Minibinder against acyl carrier protein: reading a helical interface one mutation at a time

The target is acyl carrier protein from Photorhabdus luminescens, possibly one domain of it: MNQLEIVARESLVASLTISITAQAISLQENMSDAYGLTSLNKVLFITSLCNKMKIDLSRFTEDDLENMRTLGNVIDILSAHAAT
The starting binder is a 90-residue helical minibinder: SSKKKRRKRELLRMLEKYKRLLMRMMQDFLEKQDEETRKKIQSIIDEAFDRIEDEIKKGEIEDDDELKDAINEAIQKAVEKIEEIEKESQ

Here is the predicted structure of the unmutated complex.
Amino acid sequence: MNQLEIVARESLVASLTISITAQAISLQENMSDAYGLTSLNKVLFITSLCNKMKIDLSRFTEDDLENMRTLGNVIDILSAHAAT
Amino acid sequence: SSKKKRRKRELLRMLEKYKRLLMRMMQDFLEKQDEETRKKIQSIIDEAFDRIEDEIKKGEIEDDDELKDAINEAIQKAVEKIEEIEKESQ
């Protein structure tokens, strides 16, 4: 498991209101549907994750933000921006 | 010095980019709020970013990492306040 995935799992758990381990999170489940991630807590999740990974949040497009539905989506999108 | 002034301008531009992105991320959430609640939330966000702007101007924030940390902390505190307002309006 790479550093981005580790931090992303931990950041998501910290932003959720339910009790779940980082290891139990599916990369394929819709985060709102499966784990109750609210729009407001999604802000906390993404900003914290980008800060920890030193990713410039201002480079994201509206399509990027709309496509962040699963944890796997978030990891893929952040990976693409971390390379720049 | 002119290097310090240029650095402050760069940090202020970065701050503005973060604020714009935050507002985009919150767009759907804000659209669901009534006008009074939306104005309270906007004020909370504006005040948080104004404080960071002042810290940049005073030289208390000097690099990208310090700015990102300050923004992250400000967002965490702002969300706590917004959740309190949402609870009261429900």
């Amino acid at each position: 498991m790479n550093q981005l995935e580790i931090v992303a799992r931990e950041s998501l758990v910290a932003s959720l209101t339910i009790s779940i381990t980082a290891q139990a999170i599916s990369l394929q489940e819709n985060m709102s549907d499966a784990y109750g991630l609210t729009s407001l807590n999604k802000v906390l999740f993404i900003t914290s994750l980008c800060n920890k990974m030193k990713i410039d949040l201002s480079r994201f497009t509206e399509d990027d933000l709309e496509n962040m539905r699963t944890l796997g989506n978030v990891i893929d999108i952040l990976s693409a921006h971390a390379a720049t | 010095s002119s290097k310090k002034k240029r650095r402050k301008r760069e940090l202020l531009r970065m701050l503005e980019k973060y604020k714009r992105l935050l507002m985009r991320m919150m767009q759907d959430f804000l659209e669901k709020q009534d006008e009074e609640t939306r104005k309270k939330i906007q004020s909370i966000i504006d005040e948080a970013f104004d404080r960071i702007e002042d810290e940049i101007k005073k030289g208390e924030i000097e690099d990208d990492d310090e700015l990102k940390d300050a923004i992250n902390e400000a967002i965490q505190k702002a969300v706590e306040k917004i959740e309190e307002i949402e609870k009261e309006s429900q």

Acyl carrier proteins ferry growing acyl chains between enzymes. The site here is mostly helical, with target residues S39, L40, N41, V43, L44, I46, T47, S48, C50, N51, L57, S58, E62, L65 and E66 in helices and K54, I55, D56, F60 and T61 in loops. It mixes a greasy strip (L40, V43, L44, I46, L57, L65) with polar and charged residues around it. Every structure and every outcome below comes from a structure prediction model, and nothing was measured in a lab.

The binder meets this site with helices 1 and 3. On helix 1, K17 lies against the target's S58, Y18 and L21 against L57, R24 against E62, M25 against V43, I46 and L65, and F29 against L40. On helix 3, D65 forms a salt bridge with the target's K54, N72 sits on N51, I75 on T47, V79 on L40 and L44, and I82 on L40. Each trial below changes the best design so far and is compared with it.

Trial 1 combines two mutations, K17Y on helix 1 and I75S on helix 3. The pair comes out far behind in the prediction, so the starting design remains the best design so far. Before the change, K17 touches the target's S58 and I75 covers T47. Afterward the model settles on no trustworthy placement for either new side chain, so there are no new contacts to interpret. Serine is smaller and more polar than isoleucine, which may weaken the helix 3 side, but the tyrosine could equally be at fault. Made together, the two can't be separated.

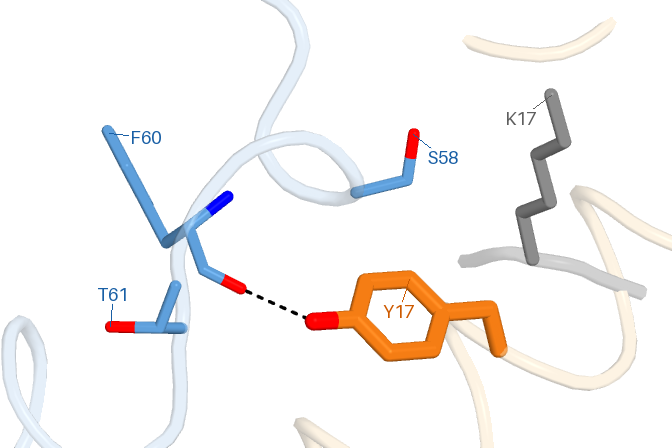
Close-up of K17Y on the binder, old side chain gray and new one orange, with target residues S58, F60 and T61 in blue. The close-ups each come from a single predicted structure, whose polar contacts are dashed; only those that persist from model to model count as bonds in the text.

Trial 2 is Y18R, in the middle of helix 1. It falls far behind in the prediction, and the best design so far is still the starting one. Y18 rests against the target's L57, and with arginine there the model no longer gives a pose worth trusting. A plausible reason is that arginine puts a positive charge where an aromatic ring had met a nonpolar leucine. The acidic D56 next door evidently doesn't make up for that in the model.

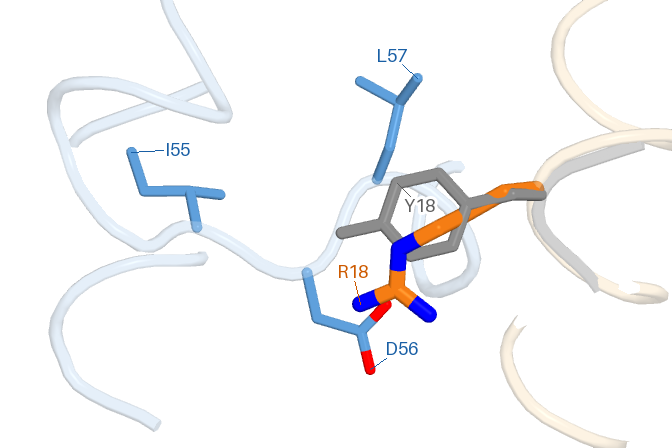
Close-up of Y18R on the binder, laid onto the earlier design's pose, with target residues I55, D56 and L57.

Trial 3 is V79L, on helix 3. The prediction puts it level with the best design so far, which therefore stays unchanged. V79 already touches the target's L40 and L44, and the longer leucine keeps both while adding V43. Elsewhere on the binder, Y18 picks up a hydrogen bond to D56, and M26 now touches L40 and V43. That is more contact on paper with no predicted gain, and the contacts don't say why. Perhaps valine already fills this spot well enough.

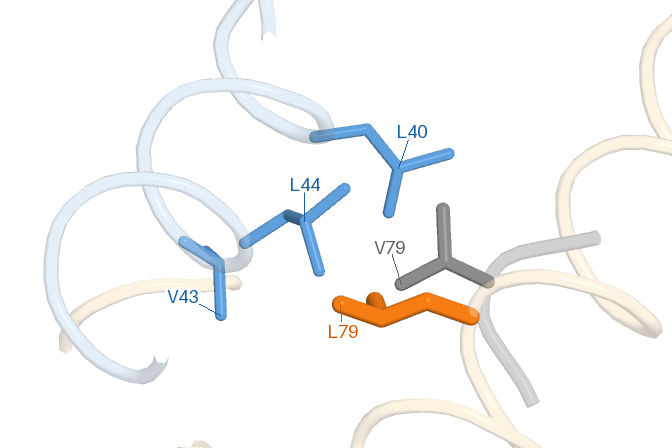
Close-up of V79L on the binder, with target residues L40, V43 and L44.

Trial 4 brings in M14K and R24F together, both on helix 1. The double mutant comes out ahead in the prediction and becomes the best design so far, so both mutations are carried forward. M14 had no steady contact with the target, whereas K14 forms a salt bridge with D56. R24 had only E62 to lean on, and F24 reaches E62, L65 and E66. K17 also gains a hydrogen bond to the backbone of S58. Opposite charges at 14 and a ring beside L65 at 24 both look reasonable, but this trial alone can't say which one matters.

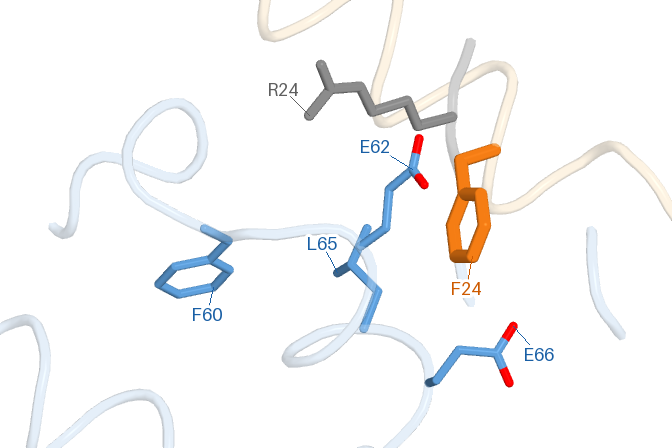
Close-up of R24F on the binder, with target residues F60, E62, L65 and E66.

Trial 5 is M25L, one position along from the new phenylalanine. It is level with the best design so far, which is kept. M25 sits against the target's V43, I46 and L65, and leucine holds on to V43 and L65 but loses I46. The likely reason for so little change is that one nonpolar side chain of similar size replaces another in a nonpolar pocket.

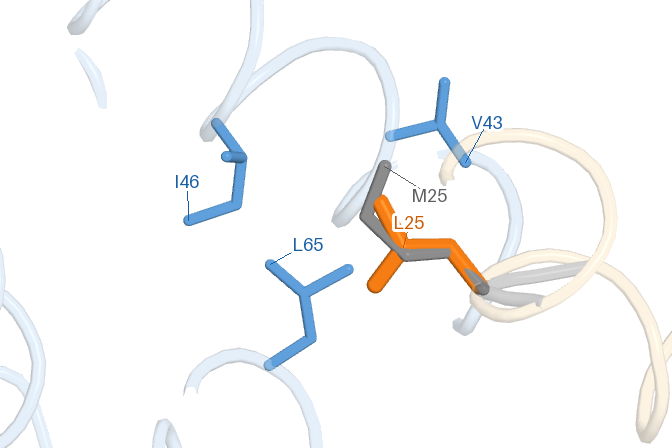
Close-up of M25L on the binder, with target residues V43, I46 and L65.

Trial 6 is K14R, which keeps the positive charge at the start of helix 1. The prediction sees no real difference, and K14 stays. Both side chains make the salt bridge with the target's D56. Arginine also comes near the target's own R59, and two positive charges side by side are unfavorable. That may cancel anything the swap might have added, though the effect can't be read directly from the contacts.

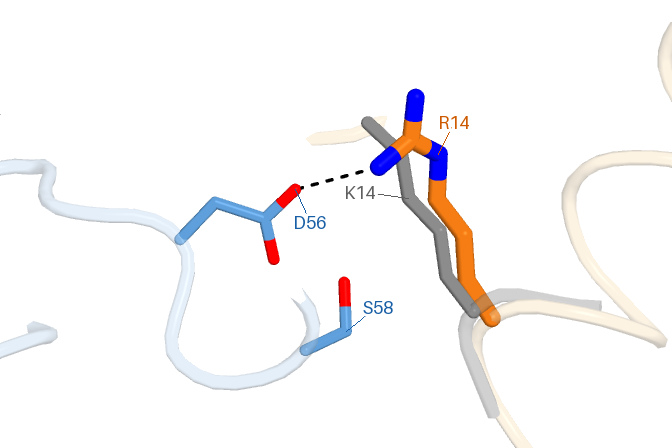
Close-up of K14R on the binder, with target residues D56 and S58.

Trial 7 is L22I, a change of shape with no change in size or polarity. It comes out ahead in the prediction, and I22 joins the best design so far. L22 had touched the target's V43, while I22 sits against T47 instead. In exchange, I75 on helix 3 lets go of T47. The number of contacts hardly moves, so they don't really account for the gain. Isoleucine's branching close to the backbone may simply suit this spot better.

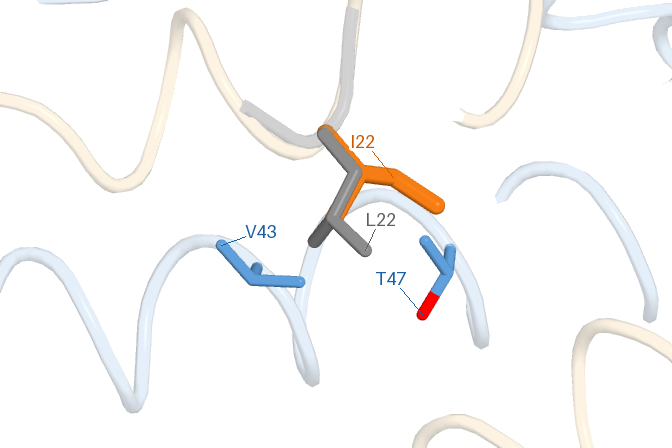
Close-up of L22I on the binder, with target residues V43 and T47.

Trial 8 is M25Q, which puts a polar side chain where methionine had been. Perhaps surprisingly, it ranks level with the best design so far, and M25 is retained. Q25 gives up the target's I46 and L65, keeps V43 and adds K42. Nearby, L21 gains contact with L57, and Q76 on helix 3 with L44. Glutamine is about as long as methionine and still has a nonpolar stretch, which may be why V43 holds. The new contacts may cover the rest of the loss.

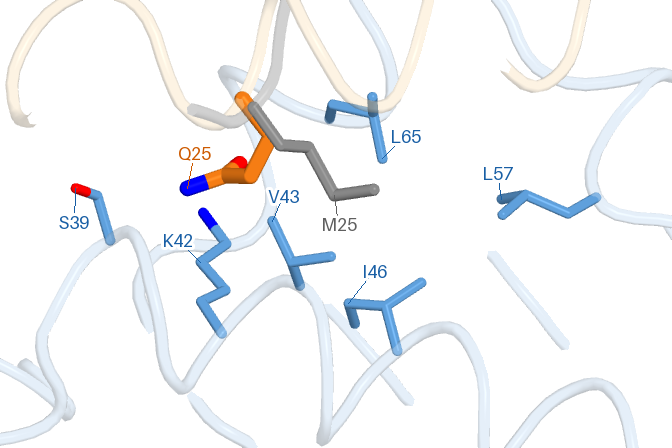
Close-up of M25Q on the binder, with target residues S39, K42, V43, I46, L57 and L65.

Trial 9 is K14M, which returns position 14 to its original residue while F24 and I22 stay in place. The outcome is level, so the best design so far still has K14. The salt bridge with the target's D56 disappears, leaving M14 only glancing contact with D56 and S58, and Y18 loses its hydrogen bond to D56. Against that, R20 forms a salt bridge with E62, and D69 a hydrogen bond to N51. The lysine therefore looks helpful but replaceable, which suggests, without proving it, that R24F did more of the work in trial 4.

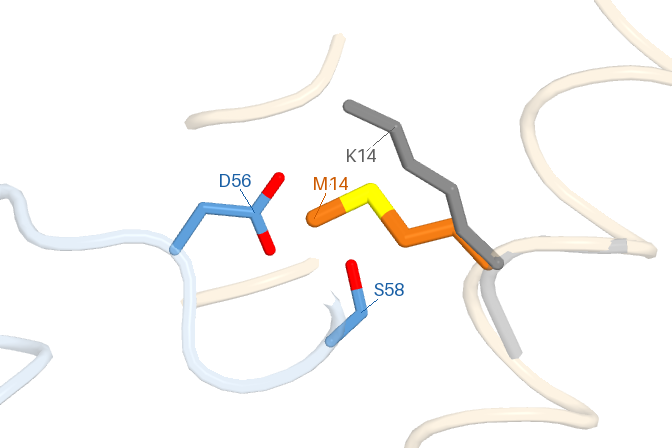
Close-up of K14M on the binder, with target residues D56 and S58.

Trial 10 is F24V, which trims the aromatic ring to a small nonpolar side chain. It comes out behind in the prediction, and F24 stays. V24 still meets the target's E62 and L65 but no longer reaches E66. F29 also loses its contact with L40, while L21 gains L57. The simplest reading is size: valine is nonpolar too, but it covers less of this patch than phenylalanine.

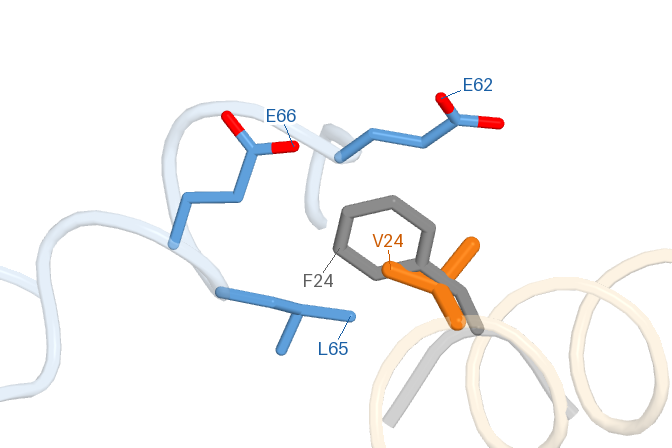
Close-up of F24V on the binder, with target residues E62, L65 and E66.

Trial 11 is I22V, a slightly smaller side chain with the same branching. The prediction calls it level, and the best design so far keeps isoleucine. V22 gives up the target's T47 and has only a light brush with V43. V79 also loses L44, though L21 picks up L57. Valine shares isoleucine's branched shape, which may be why so little is lost overall.

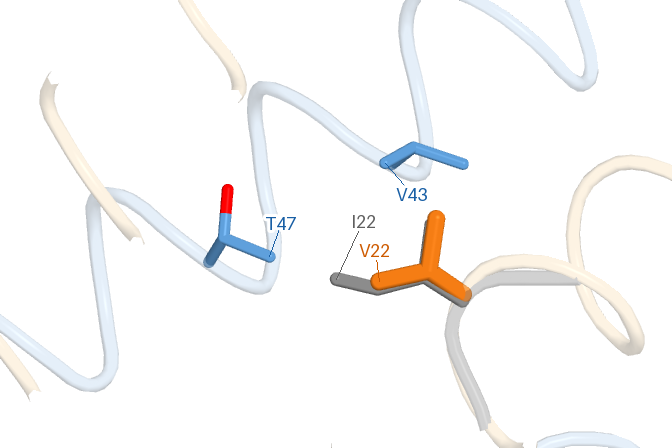
Close-up of I22V on the binder, with target residues V43 and T47.

Trial 12 is L21F, one turn before M25 on helix 1. It drops far behind in the prediction, and L21 remains. By this stage L21 touches the target's S58, F60 and L65, and F21 touches the same three residues. The one listed loss is K17's hydrogen bond to the backbone of S58. That seems too little to explain so large a drop. A bulkier ring strained into a space that suits leucine is a fair guess, but only a guess.

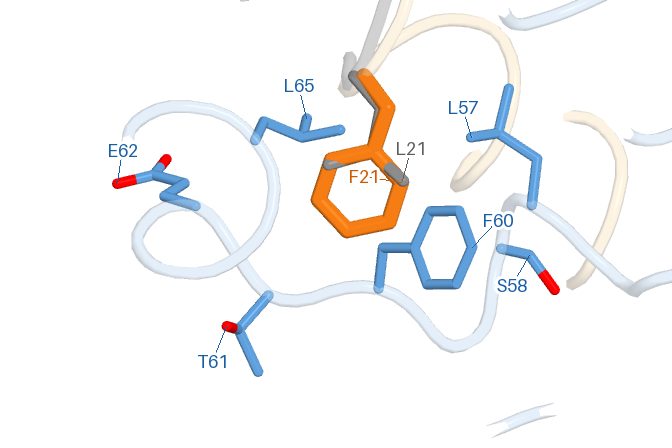
Close-up of L21F on the binder, with target residues L57, S58, F60, T61, E62 and L65.

Trial 13 pairs L21Q with E83D. This too lands far behind in the prediction, and the best design so far is unchanged. Q21 trades nonpolar contact with the target's S58, F60 and L65 for hydrogen bonds to the backbone of S58 and F60. At position 83, E83 only grazes L40 and N41, and D83 grazes L40 alone. D69 gains a hydrogen bond to N51, and Q76 gains L44. Losing nonpolar cover over L65 is the likelier cause, though the E83D mutation can't be formally excluded.

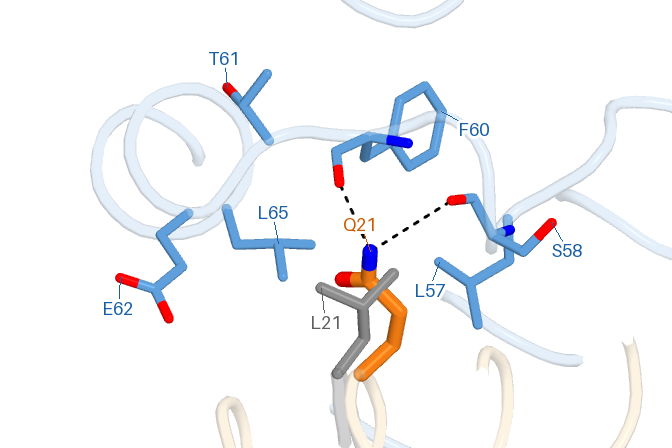
Close-up of L21Q on the binder, with target residues L57, S58, F60, T61, E62 and L65.

Trial 14 is K68R, on helix 3. It comes out ahead in the prediction, and R68 is carried forward into the best design so far. K68 had only light contact with the target's N51, K54, I55 and D56. R68 sits firmly against N51 and K54, and I75 regains T47. The positive charge does lie close to K54, which is also positive, so charge doesn't explain the gain. Arginine's larger side chain, with more surface to lay against the target, is a more likely reason.

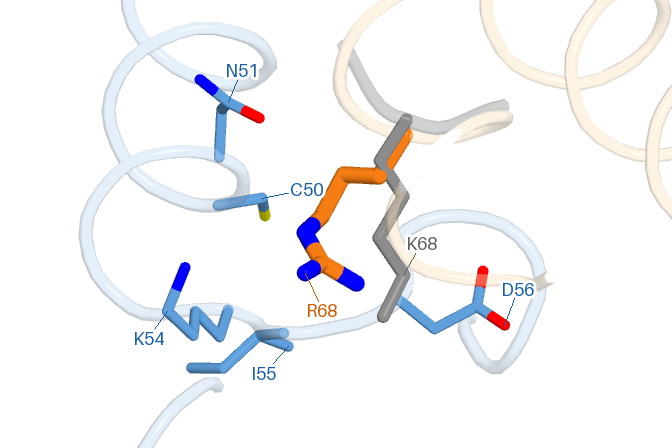
Close-up of K68R on the binder, with target residues C50, N51, K54, I55 and D56.

Trial 15 is Y18A, which removes nearly the whole side chain. It ranks level with the best design so far, and Y18 is kept. Y18 makes a hydrogen bond to the target's D56 and touches L57 and S58, while A18 has only faint contact with L57. L21 loses S58 as well. Neighbors step in: K14 reaches S58, I22 reaches L57, and R68 forms a salt bridge with D56. That compensation may explain the even result. Set beside trial 2, it suggests that arginine's charge or bulk did more harm there than the loss of the ring, although the two trials start from different designs.

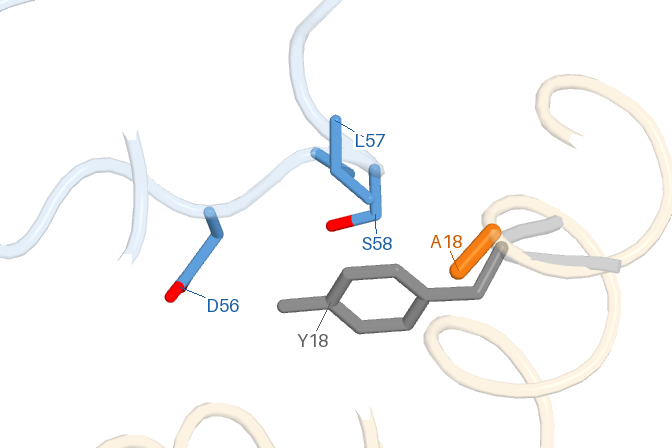
Close-up of Y18A on the binder, with target residues D56, L57 and S58.

Trial 16 combines M26L on helix 1 with K57Q on helix 2. The pair is level in the prediction, and neither mutation is kept. M26 had only light contact with the target's L40 and V43, and L26 sits squarely on both. F29, however, loses the hydrogen bond its backbone made to S39, which may offset the gain. Position 57 has no steady contact with the target before or after.

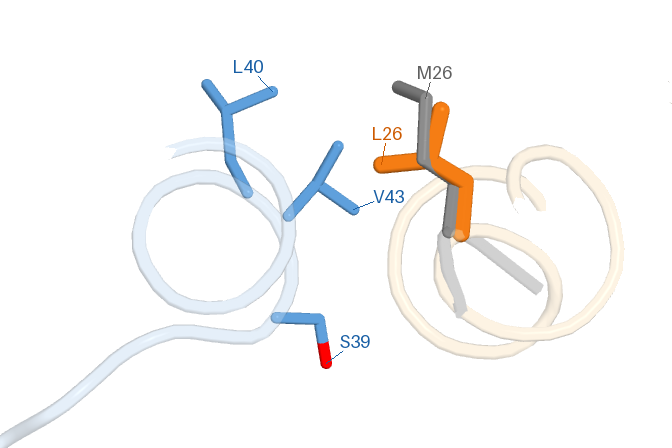
Close-up of M26L on the binder, from the trial that also has K57Q, with target residues S39, L40 and V43.

Trial 17 tests M26L by itself. Again the outcome is level, and M26 stays. The contacts shift as they did in trial 16: L26 settles on the target's L40 and V43, and the F29 backbone bond to S39 is lost. So K57Q made no visible difference to that result, as one might expect of a residue that doesn't touch the target.

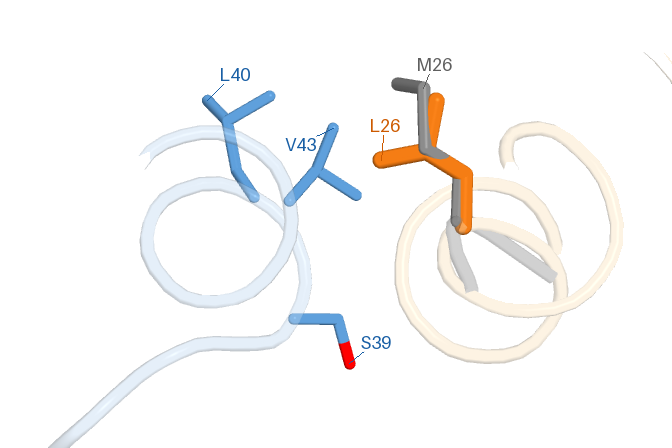
Close-up of M26L alone on the binder, with target residues S39, L40 and V43.

The overall best is the design from trial 14, which differs from the start by M14K, L22I, R24F and K68R. The prediction ranks it far ahead of the starting design, with a confident interface: SSKKKRRKRELLRKLEKYKRLIMFMMQDFLEKQDEETRKKIQSIIDEAFDRIEDEIKKGEIEDDDELRDAINEAIQKAVEKIEEIEKESQ

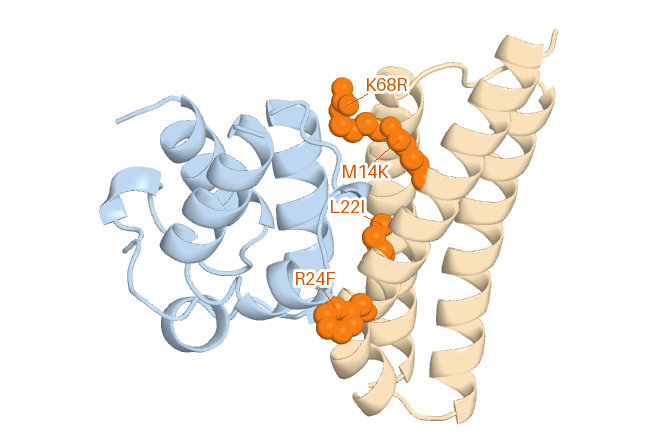
The whole final complex, target in pale blue and binder in pale orange, with the side chains that differ from the start shown as orange spheres.

What the predictions favor against this target is a nonpolar ridge on helix 1, with helix 3 bracing its other side. Position 21 is the strictest: leucine suits the patch around the target's S58, F60 and L65, while phenylalanine fell far behind, and so did glutamine, though the latter came with E83D. Position 24 wants a large aromatic side chain over E62, L65 and E66, since valine came out behind and the original arginine belonged to a weaker design. At 22, isoleucine was predicted better than leucine, and valine did about as well as isoleucine, so a branched side chain seems to fit.

Other positions are more forgiving. Methionine, leucine and glutamine all rank level at 25, as do methionine and leucine at 26, and valine and leucine at 79. At 14, a positive charge can pair with the target's D56, but methionine does as well in the prediction. At 18, tyrosine and alanine are both tolerated, and arginine is best avoided. On helix 3, arginine at 68 is favored for its reach across N51 and K54, despite the nearby like charge. Isoleucine at 75 is worth keeping over T47, with the caution that I75S was only tried alongside K17Y.

The broader lesson is that extra contacts did not reliably mean a better prediction. Trials 3, 16 and 17 all gained some without moving ahead, and L21F kept its own contacts yet fell far behind. For this site, the predictions favor getting the fit right at 21, 22 and 24 before adding charge pairs around the edge. Whether any of these designs binds in reality remains to be tested.